Editing an antibody Fv against a Euplotes harpa AP2/ERF domain protein

The target is an AP2/ERF domain-containing protein from Euplotes harpa. The site is mostly helical, bringing a stretch near the start of the sequence together with helix and loop residues near its end.

Target sequence: MSKYDFSGKATALLDVLLSFGNKTVVEGKAKSASRARSASQSRSQFIGVSKNGDKWQALITVNKRKTYIGSYSCEQHAAVAFDFYSIVLHYFTATTNFSYAKQDVIDMIANFKNNGDELRPEELHF

Starting Fv: VH: EVQLVESGGGLVQPGGSLRLSCAASGFDILYAYMHWVRQAPGKGLEWVARIYTILGETRYADSVKGRFTISADTSKNTAYLQMNSLRAEDTAVYYCAKSVPYLPGAPMDVWGQGTLVTVSS VL: DIQMTQSPSSLSASVGDRVTITCRASQDIYSSGKNLLAWYQQKPGKAPKLLIYWADKLESGVPSRFSGSGSGTDFTLTISSLQPEDFATYYCQQTYELPLTFGQGTKVEIK

This is the structural model for those sequences.
Amino acid sequence: MSKYDFSGKATALLDVLLSFGNKTVVEGKAKSASRARSASQSRSQFIGVSKNGDKWQALITVNKRKTYIGSYSCEQHAAVAFDFYSIVLHYFTATTNFSYAKQDVIDMIANFKNNGDELRPEELHF
Amino acid sequence: EVQLVESGGGLVQPGGSLRLSCAASGFDILYAYMHWVRQAPGKGLEWVARIYTILGETRYADSVKGRFTISADTSKNTAYLQMNSLRAEDTAVYYCAKSVPYLPGAPMDVWGQGTLVTVSS
Amino acid sequence: DIQMTQSPSSLSASVGDRVTITCRASQDIYSSGKNLLAWYQQKPGKAPKLLIYWADKLESGVPSRFSGSGSGTDFTLTISSLQPEDFATYYCQQTYELPLTFGQGTKVEIK
């Protein structure tokens, strides 16, 4: 990640989450939005994910610029990584590939913080 | 570089109290499960207590429930075990250990060196 | 509560021997696609050290002569060629549910 302070945003999000009861934090995006993609590329059905060689890249828009999140051997891990950073940026209005409960987001924040401010989706149980 | 250091063990009479400390470095205990595990002289390992620091959620072995309290002070990066109404069978080396909350069935990947508690008249 | 039973309680072996220790859980400890079992080594006067988790996953920095296998209720720790530093007590632990429980230990001694 470049200069954006995801660590500070994640800590602030944690404080918000601890203030509310157990609820779904975000609902995943409908599958039909991803089917509108052109067949001219190696496409993922997941938002923010594209194939690059034998790996899957995740990218997210921050302040009108596409920002590289990381490369993953598993397409679903790239999608989870996109979702995490989308939630950190946009909280409850985030656009995500999957649905997340409060506990899922807390687990992602703990993973992120335990790995030097970097999400390792292969370590998550979902 | 990740370390846990226990302190506060010692000799105490039955019915007495002790407070054990577990100072952590190299990671933030807020994002961990913190455990206490004890080992009586010449015996095996017995899990005693766990705290999920983010939620303040605590769990105890039946043998210590109501007598022991696990807690954490994230500003000092330190976990504690308050032990009250101590009994002879509580005599053991007390280890603190950590695991992570997001790994299924996460093991205790880091242990302290232990602190001895002796409960004797 | 899940009882963990190790066998044998002690054994004598020579450097270079293949050593096998078994651990049985009183119920199935499979969940989330993993067997939720860990193995620890403990030397006298020292804290336990993690060797293996998820029954067969080797912890970083642990020599490859250590391996784990098994599923469901029956698990095995194997040391393929025993070294002088491997004389210790070994514990299995289920990480499936609270209370977390350990086997009674297996002491490996030099013959």

Every structure and outcome here comes from prediction, and nothing was measured. Numbering runs sequentially along each chain and follows no antibody scheme.

The starting design meets the target through its heavy chain. In CDR-H1, heavy Tyr31 lies against target Leu14, Ala110 and Lys113 and makes a backbone hydrogen bond to Asn114. In CDR-H2, heavy Tyr52 hydrogen-bonds to target Gln103, while heavy Ile54 rests on target Leu18 and Ile106. In CDR-H3, heavy Tyr102 spans helix and loop, and heavy Pro104 sits against target His125.

The first step changes heavy tyrosine 102 to threonine, and predicted affinity drops sharply. The tyrosine lies across target Asp107, Ala110, Asn111, Asn114, Glu123 and Leu124, whereas with threonine the antibody cannot be placed reliably. Threonine presumably cannot reproduce the way tyrosine fits this broad patch.

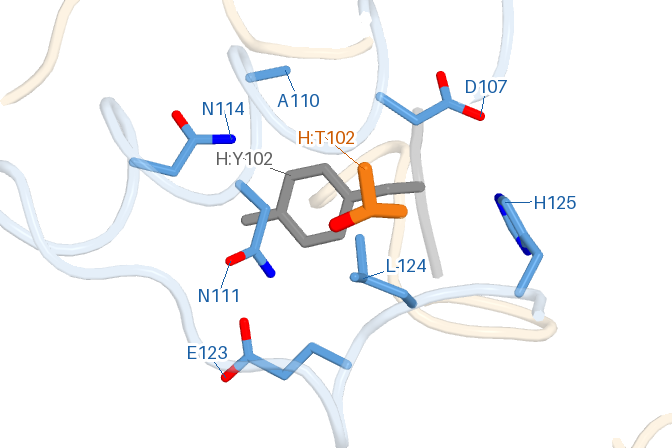
Heavy tyrosine 102 to threonine, with the old side chain in gray, the new one in orange and target residues, including Asp107, Asn111 and Glu123, in blue. Here and below, any dashes link polar atoms that lie close in one sampled model; some don't hold up in repeat predictions, and the text doesn't count them.

The next step takes heavy tyrosine 102 to phenylalanine. Set against the running best, still the starting design, this is predicted to be a far weaker binder. The ring survives, yet no dependable pose emerges. That suggests the hydroxyl matters among these largely polar neighbours, although the starting contacts show no hydrogen bond to explain it.

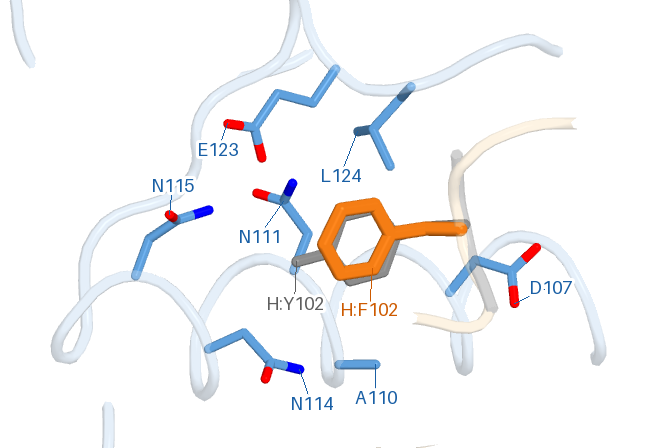
Heavy tyrosine 102 to phenylalanine, near target Asp107, Asn111, Asn114 and Glu123.

Changing heavy leucine 55 to lysine, in CDR-H2, strengthens the modelled interface. Leucine only grazes target Leu18, Gln103 and Ile106, while lysine hydrogen-bonds to Gln103. The likely gain comes from trading an underused hydrophobic group for a flexible donor that reaches the glutamine amide. Heavy Lys55 is carried forward in the running best.

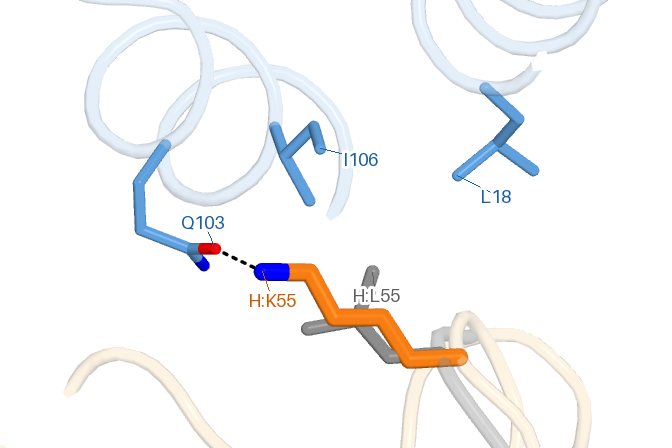
Heavy leucine 55 to lysine, beside target Leu18, Gln103 and Ile106.

Swapped into the running best, heavy proline 104 to tyrosine badly impairs predicted binding. Tyrosine leans on target His125 as proline does, and heavy Tyr102 even gains a hydrogen bond to target Asn114, so the contacts do not explain the loss. The bulky ring may be hard for CDR-H3 to accommodate. Proline stays.

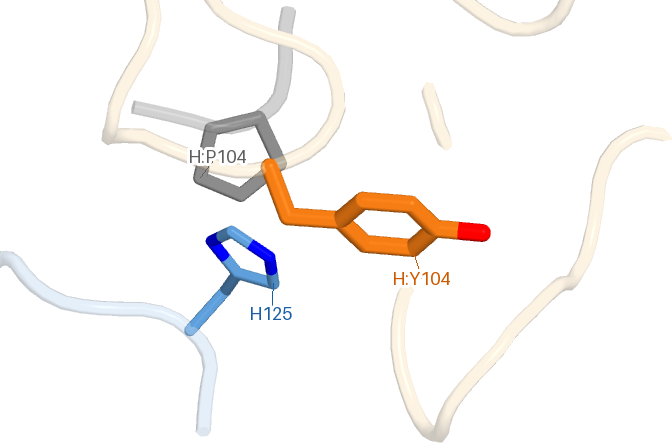
Heavy proline 104 to tyrosine, next to target His125.

Heavy tyrosine 102 to valine makes for a far worse binder in the prediction. The broad contact running from target Asp107 to Leu124 gives way to an uncertain placement. Valine has neither the reach nor the polar tip of tyrosine, and hydrophobic character alone seems insufficient here.

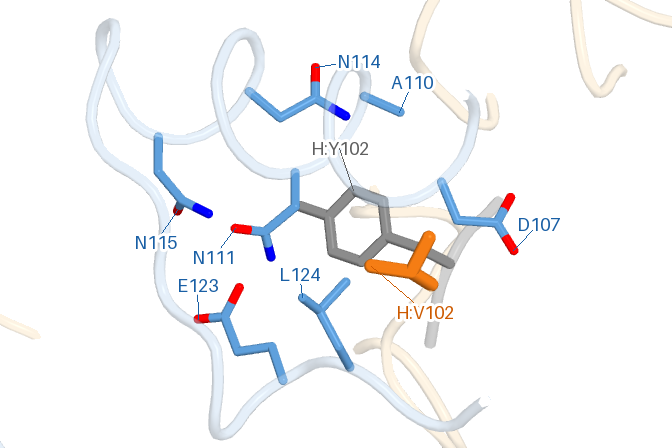
Heavy tyrosine 102 to valine, among target Asp107, Ala110, Asn114 and Leu124.

With heavy isoleucine 54 to valine, computed affinity falls steeply. Isoleucine nestles against target Leu18 and Ile106, but the valine variant has no trustworthy pose. Only a methylene is removed, which suggests that this hydrophobic patch needs the full length of the side chain.

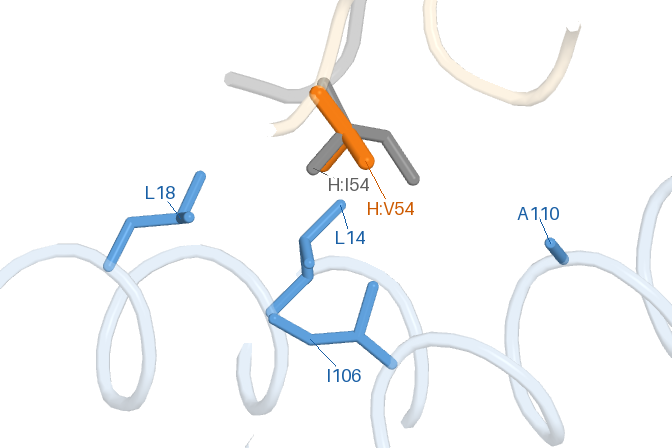
Heavy isoleucine 54 to valine, facing target Leu14, Leu18, Ile106 and Ala110.

The following step, heavy isoleucine 54 to asparagine, is expected to bind far more weakly than the running best. The complex is again unresolved. A polar amide would give up water to face target Leu18 and Ile106, whose side chains offer no hydrogen bonds in return, and this probably contributes. Isoleucine is retained.

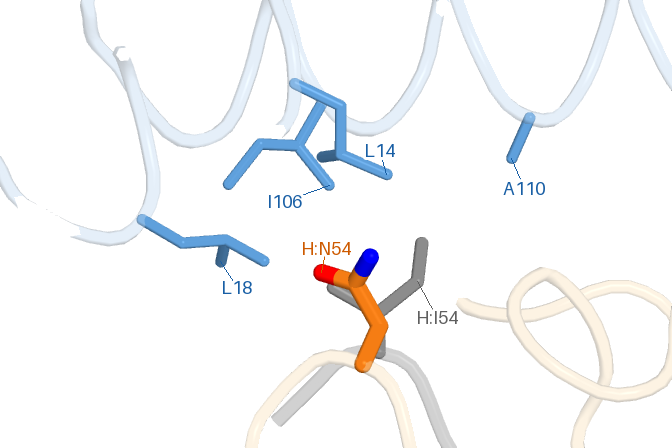
Heavy isoleucine 54 to asparagine, laid onto the earlier design's pose, with target Leu14, Leu18, Ile106 and Ala110.

Heavy tyrosine 102 to phenylalanine comes up again, now alongside heavy Lys55, and greatly weakens the modelled interface. Where tyrosine bridges the target's helix and loop, phenylalanine once more yields no reliable arrangement. The added bond to target Gln103 apparently cannot make up for the missing hydroxyl.

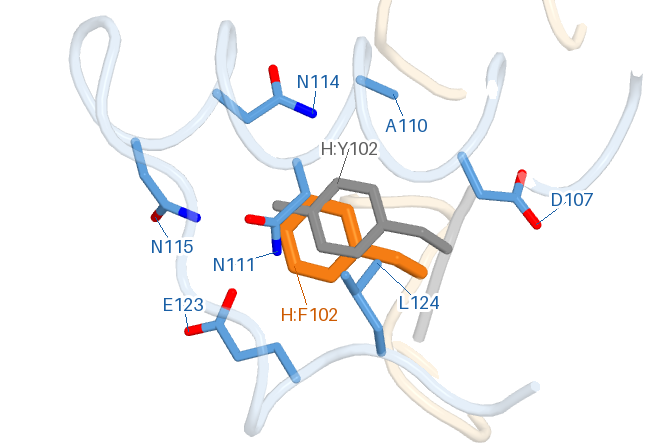
Heavy tyrosine 102 to phenylalanine, with target Asp107, Asn111, Asn114 and Leu124.

Introduced into the running best, heavy alanine 32 to asparagine boosts predicted binding. This CDR-H1 alanine has no persistent contact with the target, whereas asparagine hydrogen-bonds to target Asn114. Amides can both donate and accept, and this one seems just long enough to reach a residue that heavy Tyr31 and Tyr102 already engage. The running best now carries heavy Asn32 and Lys55.

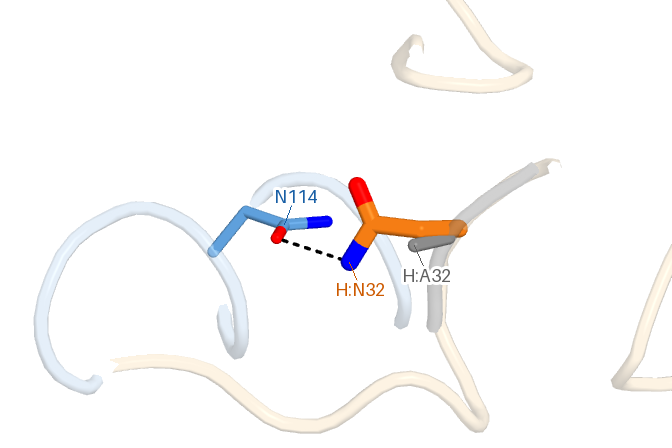
Heavy alanine 32 to asparagine, beside target Asn114.

In CDR-L1, light serine 32 to aspartate makes for an essentially unchanged binder by prediction. Serine has no lasting hold on the target, while aspartate touches target His125 and hydrogen-bonds to it. The cost of stripping water from a carboxylate may cancel what that bond offers. The edit is not kept.

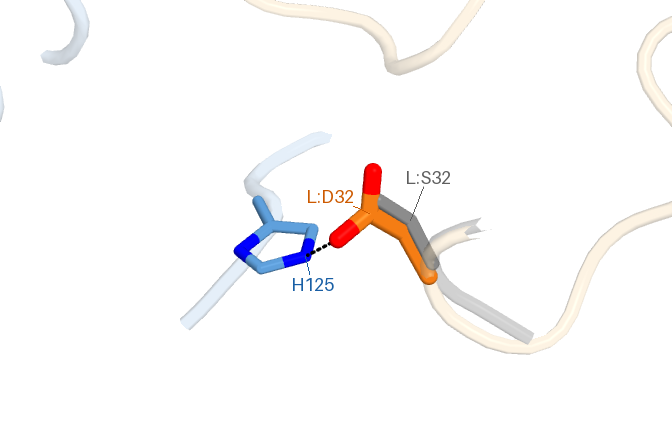
Light serine 32 to aspartate, next to target His125.

On changing heavy asparagine 32 to tyrosine, predicted affinity plunges. Asparagine's hydrogen bond to target Asn114 is gone, and the antibody has no well-defined position. Since the earlier designs dock with alanine here, the lost bond is unlikely to be the whole cause, and the large ring probably crowds the interface.

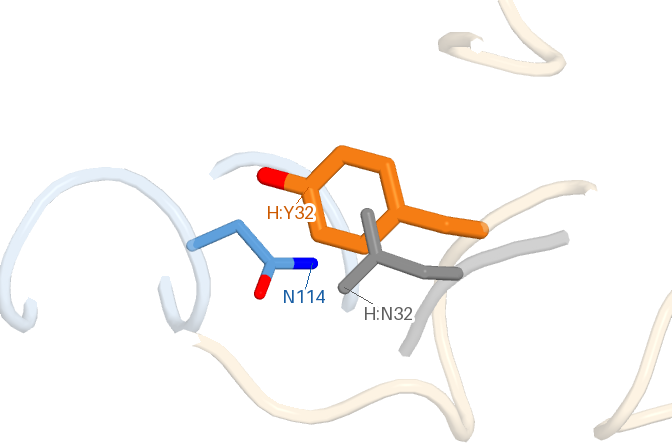
Heavy asparagine 32 to tyrosine, near target Asn114.

Heavy proline 104 to glutamate is computed to bind about as well as the running best. Proline's contact with target His125 disappears, and glutamate finds no stable partner. Neither that contact nor proline's rigidity therefore looks essential, which fits bulk being the trouble with tyrosine at this position. The running best keeps proline.

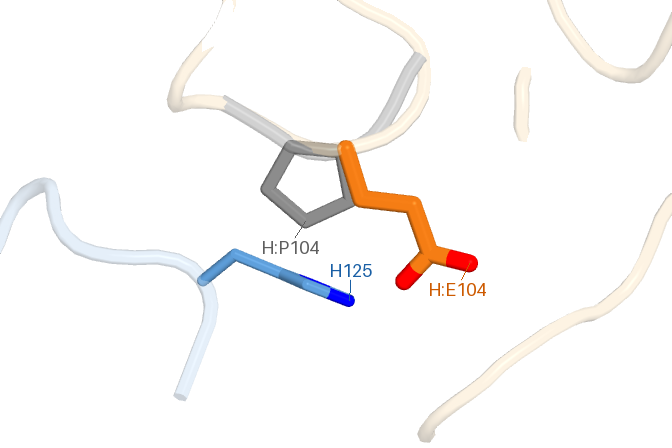
Heavy proline 104 to glutamate, with target His125.

The predicted effect of heavy tyrosine 31 to glutamate is greatly reduced target engagement. In the running best, the tyrosine covers target Leu14, Ile109, Ala110 and Lys113, with its backbone hydrogen bond to Asn114. Glutamate gives no credible pose. Although it could in principle pair with the lysine, a carboxylate is probably a poor substitute for a ring on this mostly nonpolar surface.

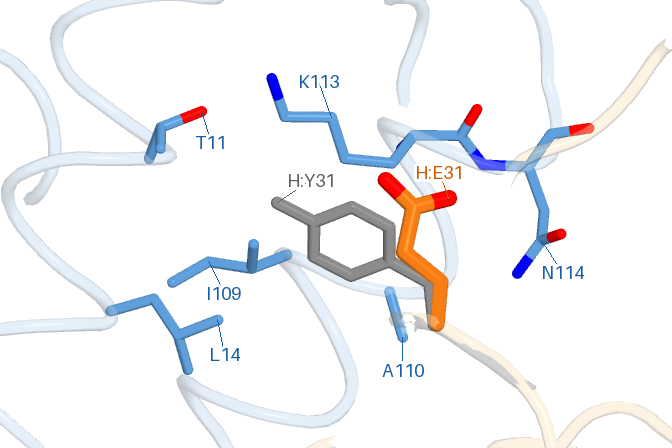
Heavy tyrosine 31 to glutamate, laid onto the earlier design's pose, with target Leu14, Ile109, Ala110, Lys113 and Asn114.

In the model, heavy tyrosine 52 to tryptophan weakens the interface. Tyrosine hydrogen-bonds to target Gln103, whereas tryptophan merely lies against it. A larger aromatic face apparently does not replace a well-placed polar group, and tyrosine stays.

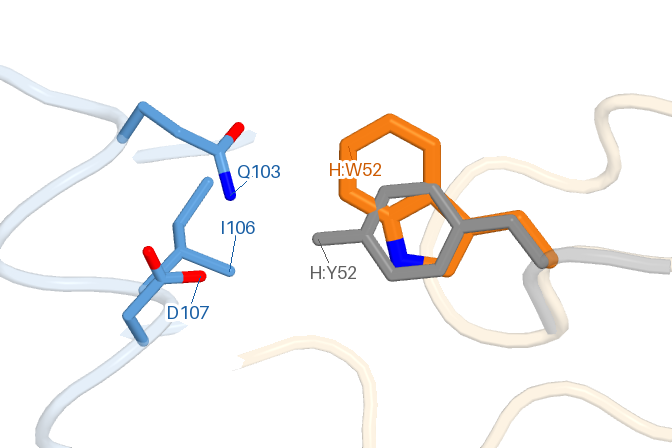
Heavy tyrosine 52 to tryptophan, near target Gln103, Ile106 and Asp107.

Placed in CDR-H1 of the running best, heavy leucine 30 to glycine severely impairs predicted binding. Leucine only brushes target Leu14, and glycine makes no consistent contact. Elsewhere, heavy Ile54 picks up target Leu14 and heavy Tyr52 loses its hydrogen bond to target Gln103. The leucine may support the shape of its loop, so that a flexible glycine lets the neighbouring contacts shift.

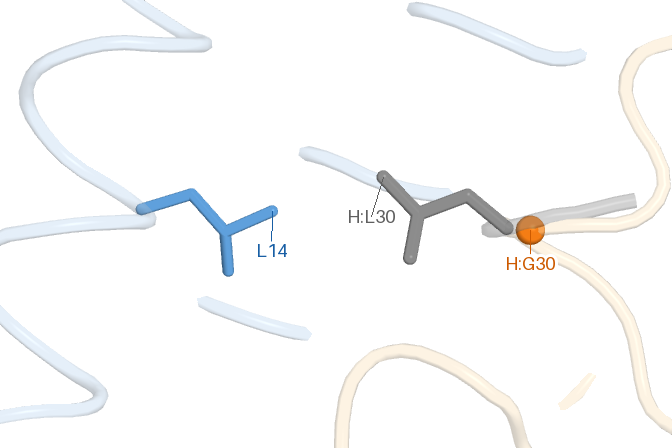
Heavy leucine 30 to glycine, beside target Leu14.

The best design overall combines heavy leucine 55 to lysine with heavy alanine 32 to asparagine and leaves the light chain unchanged. It is predicted to bind far better than the start. Its interface is confidently modelled and also includes heavy Leu103 against target Glu123.

Final Fv: VH: EVQLVESGGGLVQPGGSLRLSCAASGFDILYNYMHWVRQAPGKGLEWVARIYTIKGETRYADSVKGRFTISADTSKNTAYLQMNSLRAEDTAVYYCAKSVPYLPGAPMDVWGQGTLVTVSS VL: DIQMTQSPSSLSASVGDRVTITCRASQDIYSSGKNLLAWYQQKPGKAPKLLIYWADKLESGVPSRFSGSGSGTDFTLTISSLQPEDFATYYCQQTYELPLTFGQGTKVEIK

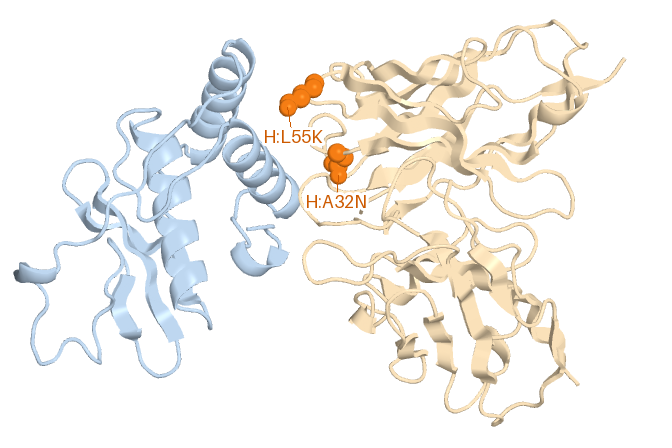
The whole final complex, with the target in pale blue, the binder in pale orange and the edited side chains, heavy Asn32 and Lys55, as orange spheres.

For this target, the predictions favor an interface carried by heavy Tyr31, Ile54 and Tyr102. That means an aromatic ring over target Leu14 and Ala110, a full-length isoleucine against target Leu18 and Ile106, and a tyrosine, hydroxyl included, between helix and loop. Around that core they favor hydrogen-bonding side chains for the target's amides: heavy Tyr52 and Lys55 for Gln103, and a compact heavy Asn32 for Asn114. Gaining or losing contact with target His125 appears to matter little. They disfavor trimming the core side chains, putting an amide or a charge on the hydrophobic patches, introducing large rings at heavy 32 or 104, exchanging heavy Tyr52 for tryptophan, and placing glycine at heavy 30.